Client: The target is an HTH asnC-type domain-containing protein from Actinomycetota.

Target sequence: MDEKDRMILACLREDGRMANTRIAERVGLTERTVRKRLQRLTQDQGLKVLPVIDPDLIGLDTCIYVGFNVERSKLQQVAARVAAMPEVRYLAHVAGPWDLLAEAFLGSREHLADFLLKEIGELEGVTSTETINVLRIAKFGYEWEVPDVTKEHLPEHSIAHPEG

Starting nanobody, numbered sequentially along the chain: QVQLQESGGGLVQAGGSLRLTCALSERISSFNDLGWFRQPPGKEREFVASLLVQFDLPHYTDSVKGRFTISRDNAENTLYLQMNSLKTEDTAVYYCAAARGMVYGRAELYDYWGQGTQVTVSS

The two are predicted to dock like this:
Amino acid sequence: MDEKDRMILACLREDGRMANTRIAERVGLTERTVRKRLQRLTQDQGLKVLPVIDPDLIGLDTCIYVGFNVERSKLQQVAARVAAMPEVRYLAHVAGPWDLLAEAFLGSREHLADFLLKEIGELEGVTSTETINVLRIAKFGYEWEVPDVTKEHLPEHSIAHPEG
Amino acid sequence: QVQLQESGGGLVQAGGSLRLTCALSERISSFNDLGWFRQPPGKEREFVASLLVQFDLPHYTDSVKGRFTISRDNAENTLYLQMNSLKTEDTAVYYCAAARGMVYGRAELYDYWGQGTQVTVSS
């Protein structure tokens, strides 16, 4: 990823629907070159351009974090099952009082009941859970600023993380 | 030491009602799962109902749905089981139980138990 790629990504961070001609003007490239670079970024380097919306707008007004205690022999199996749940937006192996930590979004009391009692409560190997109700989301951002290549480090944390 | 004490058991005719009370020595909010279990004569202890305290979310075994209601009173530090339309099959010693985490009605995972109260339903 070079400096021109970083400038293209900055344009898309400003406006995810920015026209290739406007990107080209801003970064000092031809439209054809911008198009080729975007194809490479999308195909080879994992660029996705997705809408980000407030979960409340689609009826997912309840956010919880769930800490799991799991039988040691079942940890990988449980993690795979929880990661596959559509309500779960984030799952990590953690150190501390829990073995796993998940973030989930729910749309009703009935949905919450089904999630806790049926999806979570019937998981083989989960010994207990604890929950944190989110009262209000103060920051809801998934965009990344592209680090300057001249900096000494990138943030240590990535999407995938260590076992607890 | 966490202590649980059941009361409100007794003899009742089929079709009648009883309300069981469980007094807790700690605030209800210090637990995330409160449950009622019963042991019928000559049988193993079985799940009746539980409450996920943080969400006030009840769960019942199929045989008591619509007849039994689990509830709590935070100010009195009490858990209740309202038993309506009682049947002779409901005859058992009833126990309350508590866990710090949500254990989803799995008896072996509750840490604190009461000593039980007898419920006898005559025909």
């Amino acid at each position: 990823m070079d400096e021109k790629d970083r400038m293209i990504l900055a344009c898309l961070r400003e406006d995810g629907r920015m026209a290739n001609t406007r990107i080209a003007e801003r970064v000092g490239l031809t439209e054809r070159t911008v198009r080729k670079r975007l194809q490479r970024l999308t195909q080879d380097q994992g660029l996705k351009v997705l809408p980000v919306i407030d979960p409340d707008l689609i009826g997912l007004d309840t956010c919880i974090y769930v800490g799991f205690n799991v039988e040691r022999s079942k940890l990988q199996q449980v993690a795979a099952r929880v990661a596959a749940m559509p309500e779960v937006r984030y799952l990590a192996h953690v150190a501390g009082p829990w073995d796993l930590l998940a973030e989930a979004f729910l749309g009703s009391r009935e949905h919450l009941a089904d999630f806790l009692l049926k999806e979570i409560g019937e998981l083989e190997g989960v010994t207990s859970t604890e929950t944190i109700n989110v009262l209000r989301i103060a920051k809801f951002g998934y965009e990344w600023e592209v680090p300057d290549v001249t900096k000494e480090h990138l943030p240590e944390h990535s999407i995938a993380h260590p076992e607890g | 030491q966490v202590q649980l004490q059941e009361s409100g058991g007794g003899l009742v005719q089929a079709g009648g009602s009883l309300r069981l009370t469980c007094a807790l020595s700690e605030r209800i909010s210090s637990f995330n799962d409160l449950g009622w279990f019963r042991q019928p004569p000559g049988k193993e202890r079985e799940f009746v109902a539980s409450l996920l305290v943080q969400f006030d979310l009840p769960h019942y075994t199929d045989s008591v749905k619509g007849r039994f209601t689990i509830s709590r009173d935070n100010a009195e530090n009490t858990l209740y089981l309202q038993m309506n339309s009682l049947k002779t099959e409901d005859t058992a010693v009833y126990y309350c139980a508590a866990a710090r985490g949500m254990v989803y009605g799995r008896a072996e995972l509750y840490d604190y138990w009461g000593q039980g109260t007898q419920v006898t339903v005559s025909s």

Consultant: Every structure and binding outcome discussed here is computed, and none is measured.

Client: What does L57F/L109Y do to the nanobody?

Consultant: Predicted binding is greatly reduced against the starting design, our reference. There, the binder's Leu57 in CDR2 rests against Ala113 and Leu117 on a target helix, while its Leu109 in CDR3 meets target Thr127. Both swaps bring in larger, aromatic side chains, but the new complex cannot be modelled reliably, so neither can be singled out.

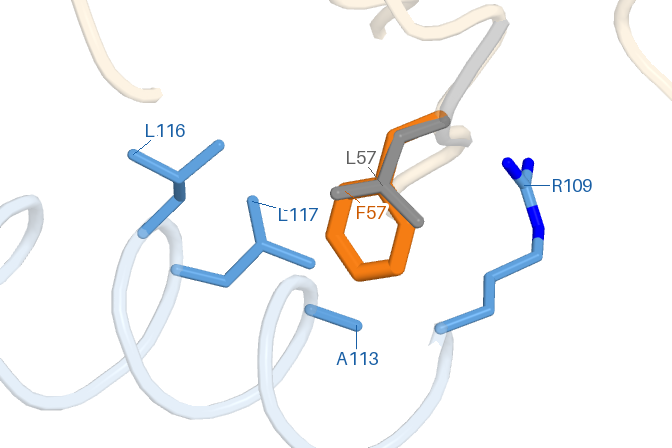
L57F overlaid on the reference pose near target Arg109, Ala113, Leu116 and Leu117, with the old side chain gray, the new one orange and target residues blue. Here and below, any dashes link polar atoms that lie close in one sampled model; the text counts only contacts that most of the models share.

Client: How about L52G/G101Y?

Consultant: It scores far below the reference. Binder Leu52 in CDR2 normally touches target Leu116, and Gly101 in CDR3 only grazes the target strand from Ser128 to Glu130. Losing a hydrophobic side chain could hurt, as could forcing a ring beside the strand, though the new arrangement is uncertain.

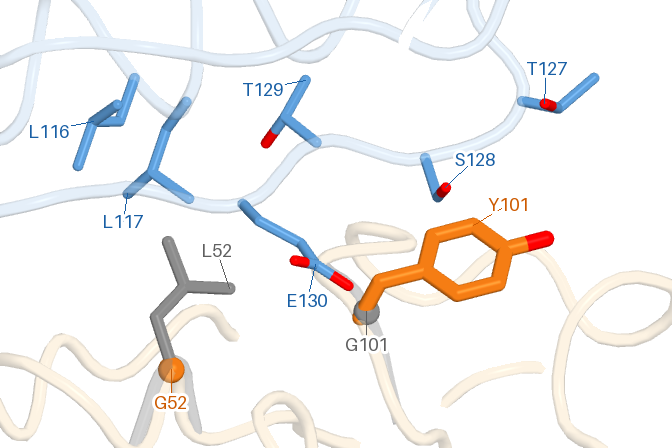
L52G/G101Y overlaid on the reference pose, with target Leu116, Leu117 and Thr127 through Glu130.

Client: And G101N by itself?

Consultant: The modelled interaction gets much weaker. Glycine's glancing contact with the strand gives way to no dependable binding position at all. This swap stands alone, so I infer that asparagine's size or geometry suits the spot poorly.

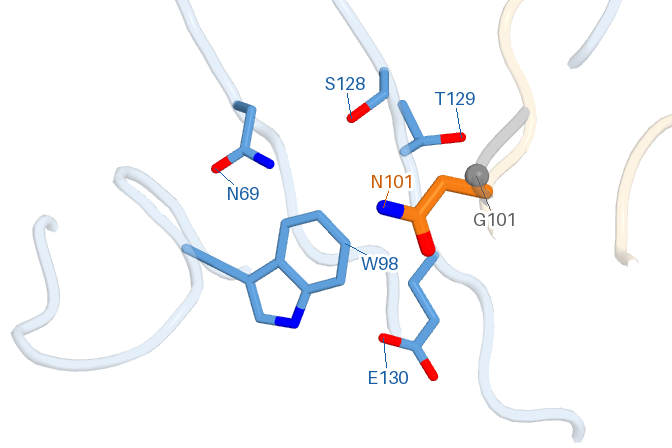
G101N with target Asn69, Trp98, Ser128, Thr129 and Glu130.

Client: What happens with R106K/L109Y?

Consultant: The pair is predicted to be very harmful. In the reference CDR3, Arg106 hydrogen-bonds to the backbone of target Val126, and Leu109 lies against target Thr127. Lysine keeps the positive charge and tyrosine still offers a packing surface, so the old contacts don't explain the drop, and the new ones are unresolved.

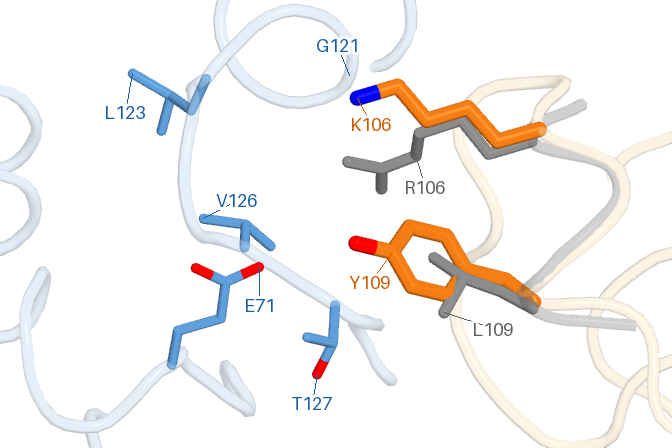
R106K/L109Y placed on the reference pose, with target Glu71, Gly121, Leu123, Val126 and Thr127.

Client: Where does L57R land?

Consultant: Far below the reference. Leucine there covers target Ala113 and Leu117, both nonpolar. No trustworthy complex emerges with arginine, but a long, charged side chain is plausibly a poor partner for that hydrophobic face of the helix.

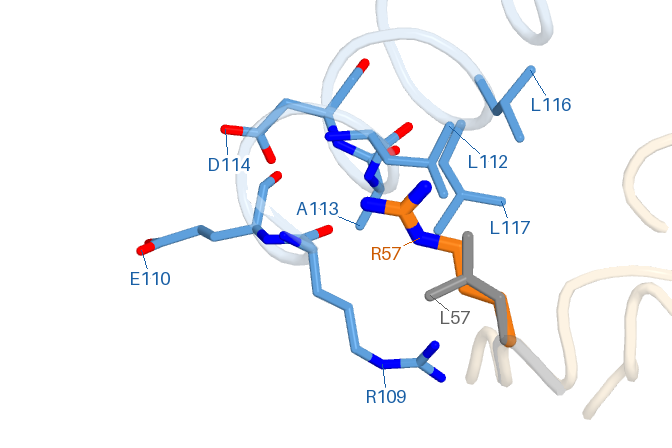
L57R placed on the reference pose, with target Arg109, Glu110, Leu112, Ala113, Asp114, Leu116 and Leu117.

Client: What about F55H?

Consultant: It is expected to reduce affinity sharply. Phe55 in CDR2 bridges the target's helix and strand, touching Leu112, Leu116, Thr131 and Asn133, and has a backbone hydrogen bond with target Arg109. Histidine's placement is uncertain, but its smaller, more polar ring probably serves those leucines less well.

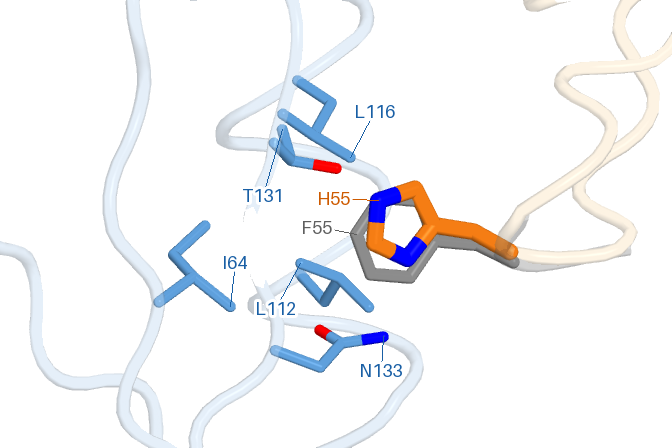
F55H superimposed on the reference pose, with target Ile64, Leu112, Leu116, Thr131 and Asn133.

Client: How does H59Y/R106D fare?

Consultant: Predicted binding is heavily reduced, with no reliable structure to inspect. Beforehand, His59 in CDR2 leans on target Leu117 and binder Arg106 bonds to the backbone of target Val126. Aspartate's side chain cannot donate a hydrogen bond as arginine's does, which may matter, but its effect cannot be separated from the tyrosine's.

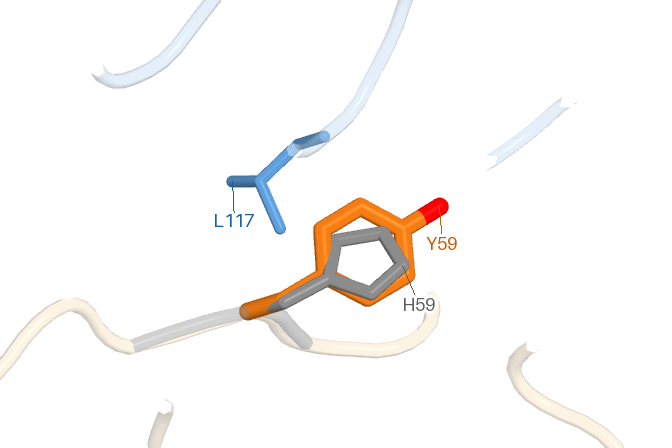
H59Y superimposed on the reference pose beside target Leu117.

Client: And M102D/L109Q?

Consultant: This design also scores far below the reference. Met102 in CDR3 pairs backbone to backbone with target Thr129 and rests on Thr131, while binder Leu109 covers target Thr127. The new contacts are unclear. Placing a negative charge against the strand, near target Glu130, could be costly, and glutamine may contribute too.

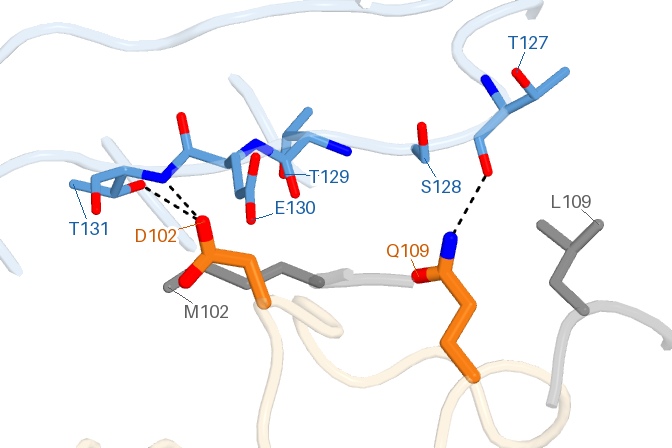
M102D/L109Q with target Thr127 through Thr131.

Client: What comes of Q54T/L109S?

Consultant: A much weaker modelled interaction. Gln54 in CDR2 sits against target Thr131, hydrogen-bonding to both its backbone and its side chain. Threonine may be too short to do that, and serine offers target Thr127 less surface than leucine. Without a dependable complex, both remain guesses.

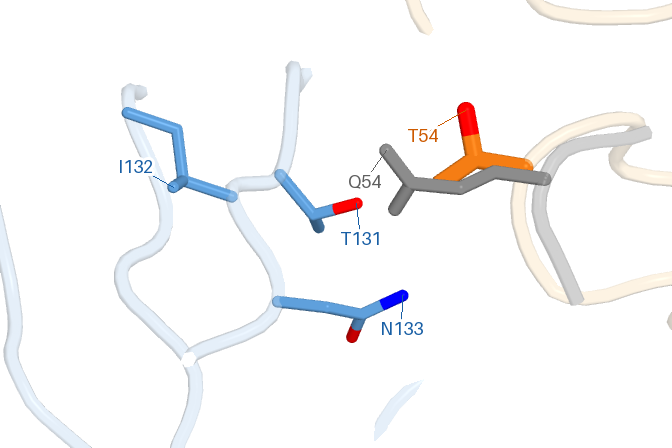
Q54T overlaid on the reference pose, with target Thr131, Ile132 and Asn133.

Client: What about Q54N/L109N at the same positions?

Consultant: That is predicted to be very harmful as well, and the binder's placement is again doubtful. Asparagine keeps the amide of Gln54 but is one carbon shorter, so it may fall short of target Thr131. The leucine beside target Thr127 is replaced too, leaving the cause open.

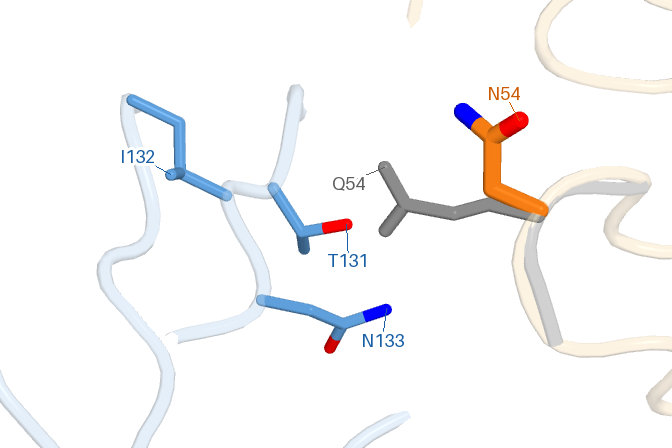
Q54N overlaid on the reference pose, with target Thr131, Ile132 and Asn133.

Client: How does V103M/R106W compare?

Consultant: It is expected to reduce affinity greatly. Val103 in CDR3 merely brushes target Thr127 and Ser128, whereas binder Arg106 reaches the backbone of target Val126. A rigid, uncharged tryptophan may not reproduce that bond, but no convincing complex is available to check, and methionine could share the blame.

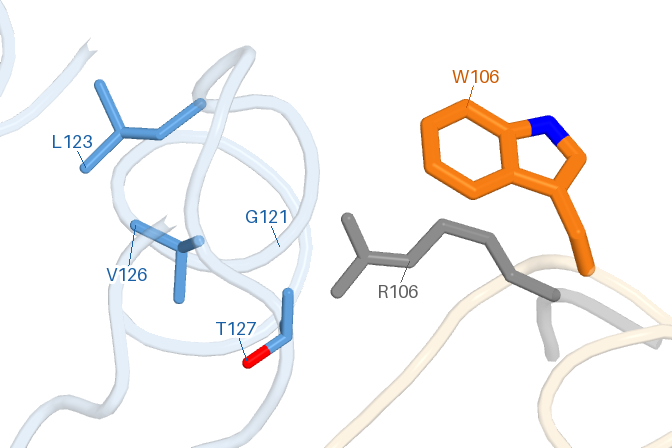
R106W placed on the reference pose, with target Gly121, Leu123, Val126 and Thr127.

Client: What does G101S/L109Y do?

Consultant: Predicted binding is improved, and this design becomes the reference. Where glycine only skimmed the strand, binder Ser101 hydrogen-bonds to target Glu130. Tyr109 takes over leucine's contact with target Thr127, although binder Gln54 loses its bond to the side chain of target Thr131.

Serine may be small enough to fit where asparagine and tyrosine apparently do not. Still, neither swap is isolated, and L109Y also appears in designs that score poorly, so the credit belongs to the pair.

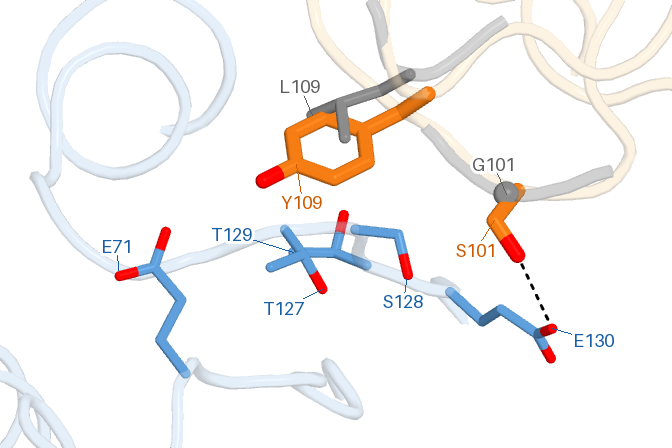
G101S/L109Y with target Glu71 and Thr127 through Glu130.

Client: On that background, what about M102D/E108S?

Consultant: It scores far below the new reference and yields no credible complex. Binder Glu108 in CDR3 has no lasting target contact, while Met102 lies along target Thr129 and Thr131. Aspartate at 102 again accompanies a large drop, which suggests that the strand dislikes its charge, though it is never the only swap.

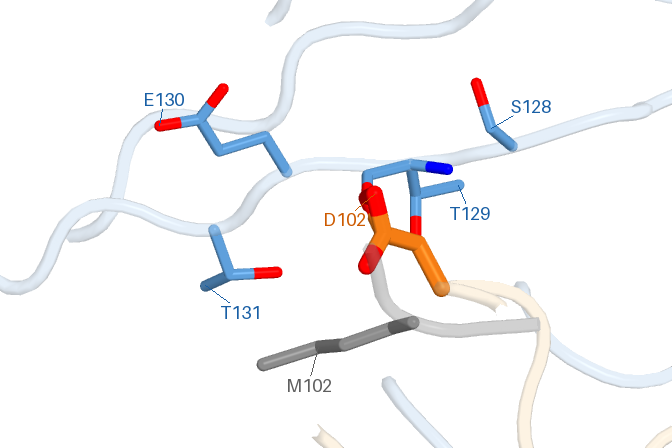
M102D with target Ser128, Thr129, Glu130 and Thr131.

Client: And M102Q alone?

Consultant: The modelled interaction gets stronger, so the swap joins the reference. Gln102 keeps the backbone pairing with target Thr129, shifts its packing from Thr131 to Thr129, and adds hydrogen bonds to both threonines. Glutamine is neutral and about as long as methionine, so it probably fills similar space while giving their hydroxyls a polar partner.

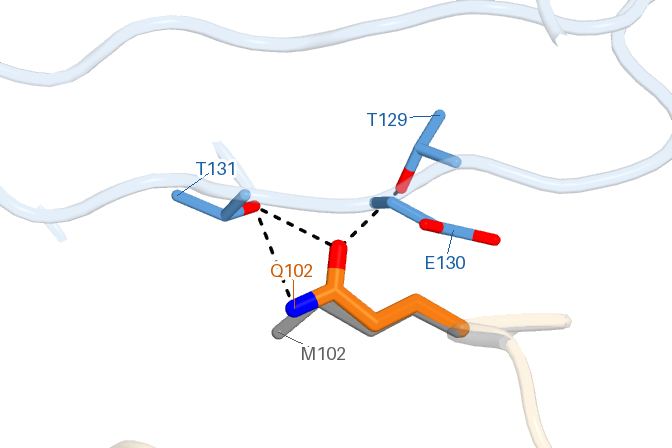
M102Q with target Thr129, Glu130 and Thr131.

Client: What is the result for F55Y/R106K?

Consultant: Together they are expected to enhance affinity, and both carry forward into the reference. Tyr55 retains phenylalanine's contacts and adds hydrogen bonds to target Thr131 and Asn133. Its ring seems suited to the helix leucines and its hydroxyl to the polar strand. Lys106 bonds to the backbone of target Leu123 as well as Val126. Binder Gln54 also regains its bond to the side chain of target Thr131, while losing its packing there.

Neither swap can take sole credit. Lys106 and Tyr109 now coexist, although that pair scores far lower on the starting design, so the surrounding residues appear to matter.

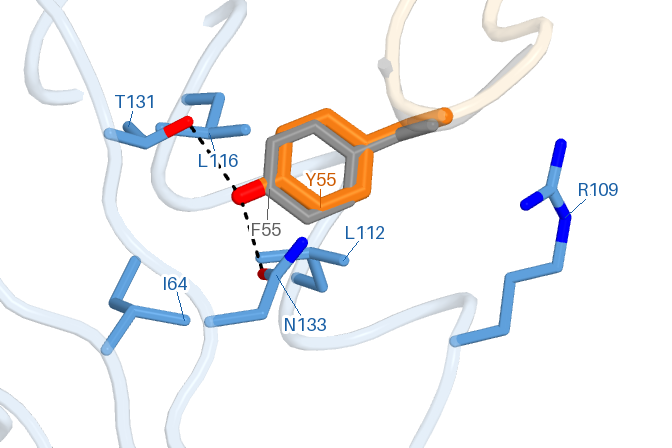
F55Y with target Ile64, Arg109, Leu112, Leu116, Thr131 and Asn133.

Client: How does L57V/P58L turn out?

Consultant: Predicted binding is reduced, and the reference stays. In CDR2, Val57 still meets target Ala113 and Leu117, and Leu58 hardly reaches Leu117, like the proline before it. Elsewhere, packing is lost between binder Leu52 and target Leu117, and between binder Gln102 and target Thr129. A shorter side chain or the loss of proline's rigidity may shift how the binder sits.

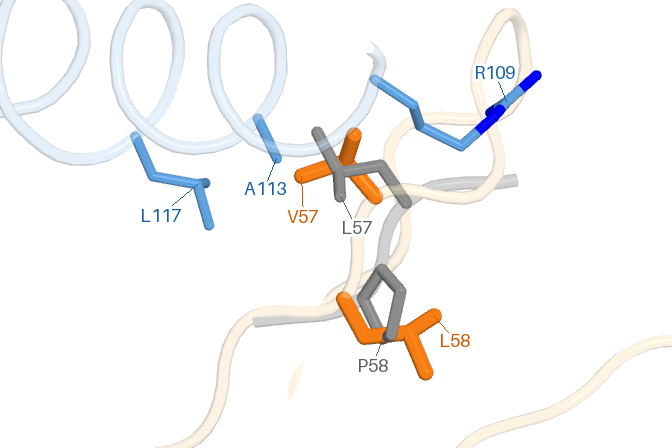
L57V/P58L with target Arg109, Ala113 and Leu117.

Client: And Y55H/Q102L?

Consultant: That design is predicted to be very harmful, and its geometry is unresolved. Leucine's side chain cannot make the hydrogen bonds that Gln102 forms with target Thr129 and Thr131. Histidine probably covers target Leu112 and Leu116 less well than Tyr55, in keeping with F55H. Either swap or both could be responsible.

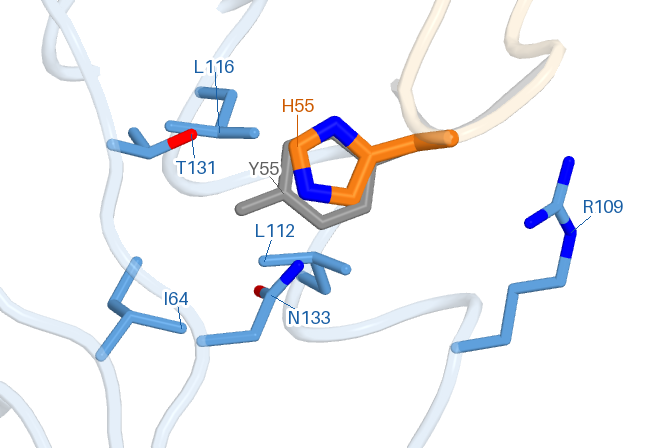
Y55H superimposed on the reference pose, with target Ile64, Arg109, Leu112, Leu116, Thr131 and Asn133.

Client: Which design is best overall?

Consultant: The one carrying F55Y/G101S/M102Q/R106K/L109Y. It scores far above the start, and its interface is predicted with confidence. In this complex, binder Tyr109 also hydrogen-bonds to target Glu71.

Its sequence is: QVQLQESGGGLVQAGGSLRLTCALSERISSFNDLGWFRQPPGKEREFVASLLVQYDLPHYTDSVKGRFTISRDNAENTLYLQMNSLKTEDTAVYYCAAARSQVYGKAEYYDYWGQGTQVTVSS

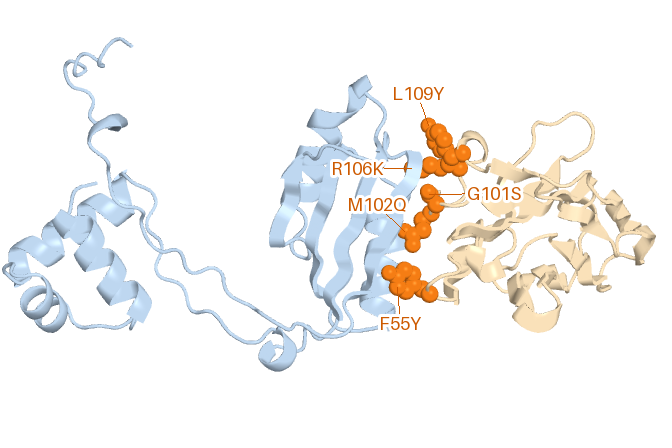
The whole final complex, with the target pale blue, the binder pale orange and the side chains that differ from the start as orange spheres.

Client: So what does this target want from a binder?

Consultant: The predictions favor hydrophobic cover for its helical face and hydrogen bonds along the neighboring strand. On the helical side, binder Leu52, Tyr55, Leu57 and His59 together cover target Leu112, Ala113, Leu116 and Leu117. Binder Tyr104, which is never varied, spans target Leu116, Ile120 and Gly121 and bonds to Thr129.

Along the strand, they favor neutral polar side chains of suitable reach on the binder: glutamine at 54 and 102, tyrosine's hydroxyl at 55 and a small serine at 101. Nearby, a flexible donor at 106 serves the target's loop backbone, and Tyr109 meets target Thr127 and Glu71. Among the gains, only M102Q is isolated.

They argue against histidine at 55, arginine at 57 and asparagine at 101. Paired swaps also cast doubt on aspartate at 102 and on shortening 52, 54 or 57. Judge each combination in context, because swaps predicted to be harmful on one background can belong to a higher-scoring design on another.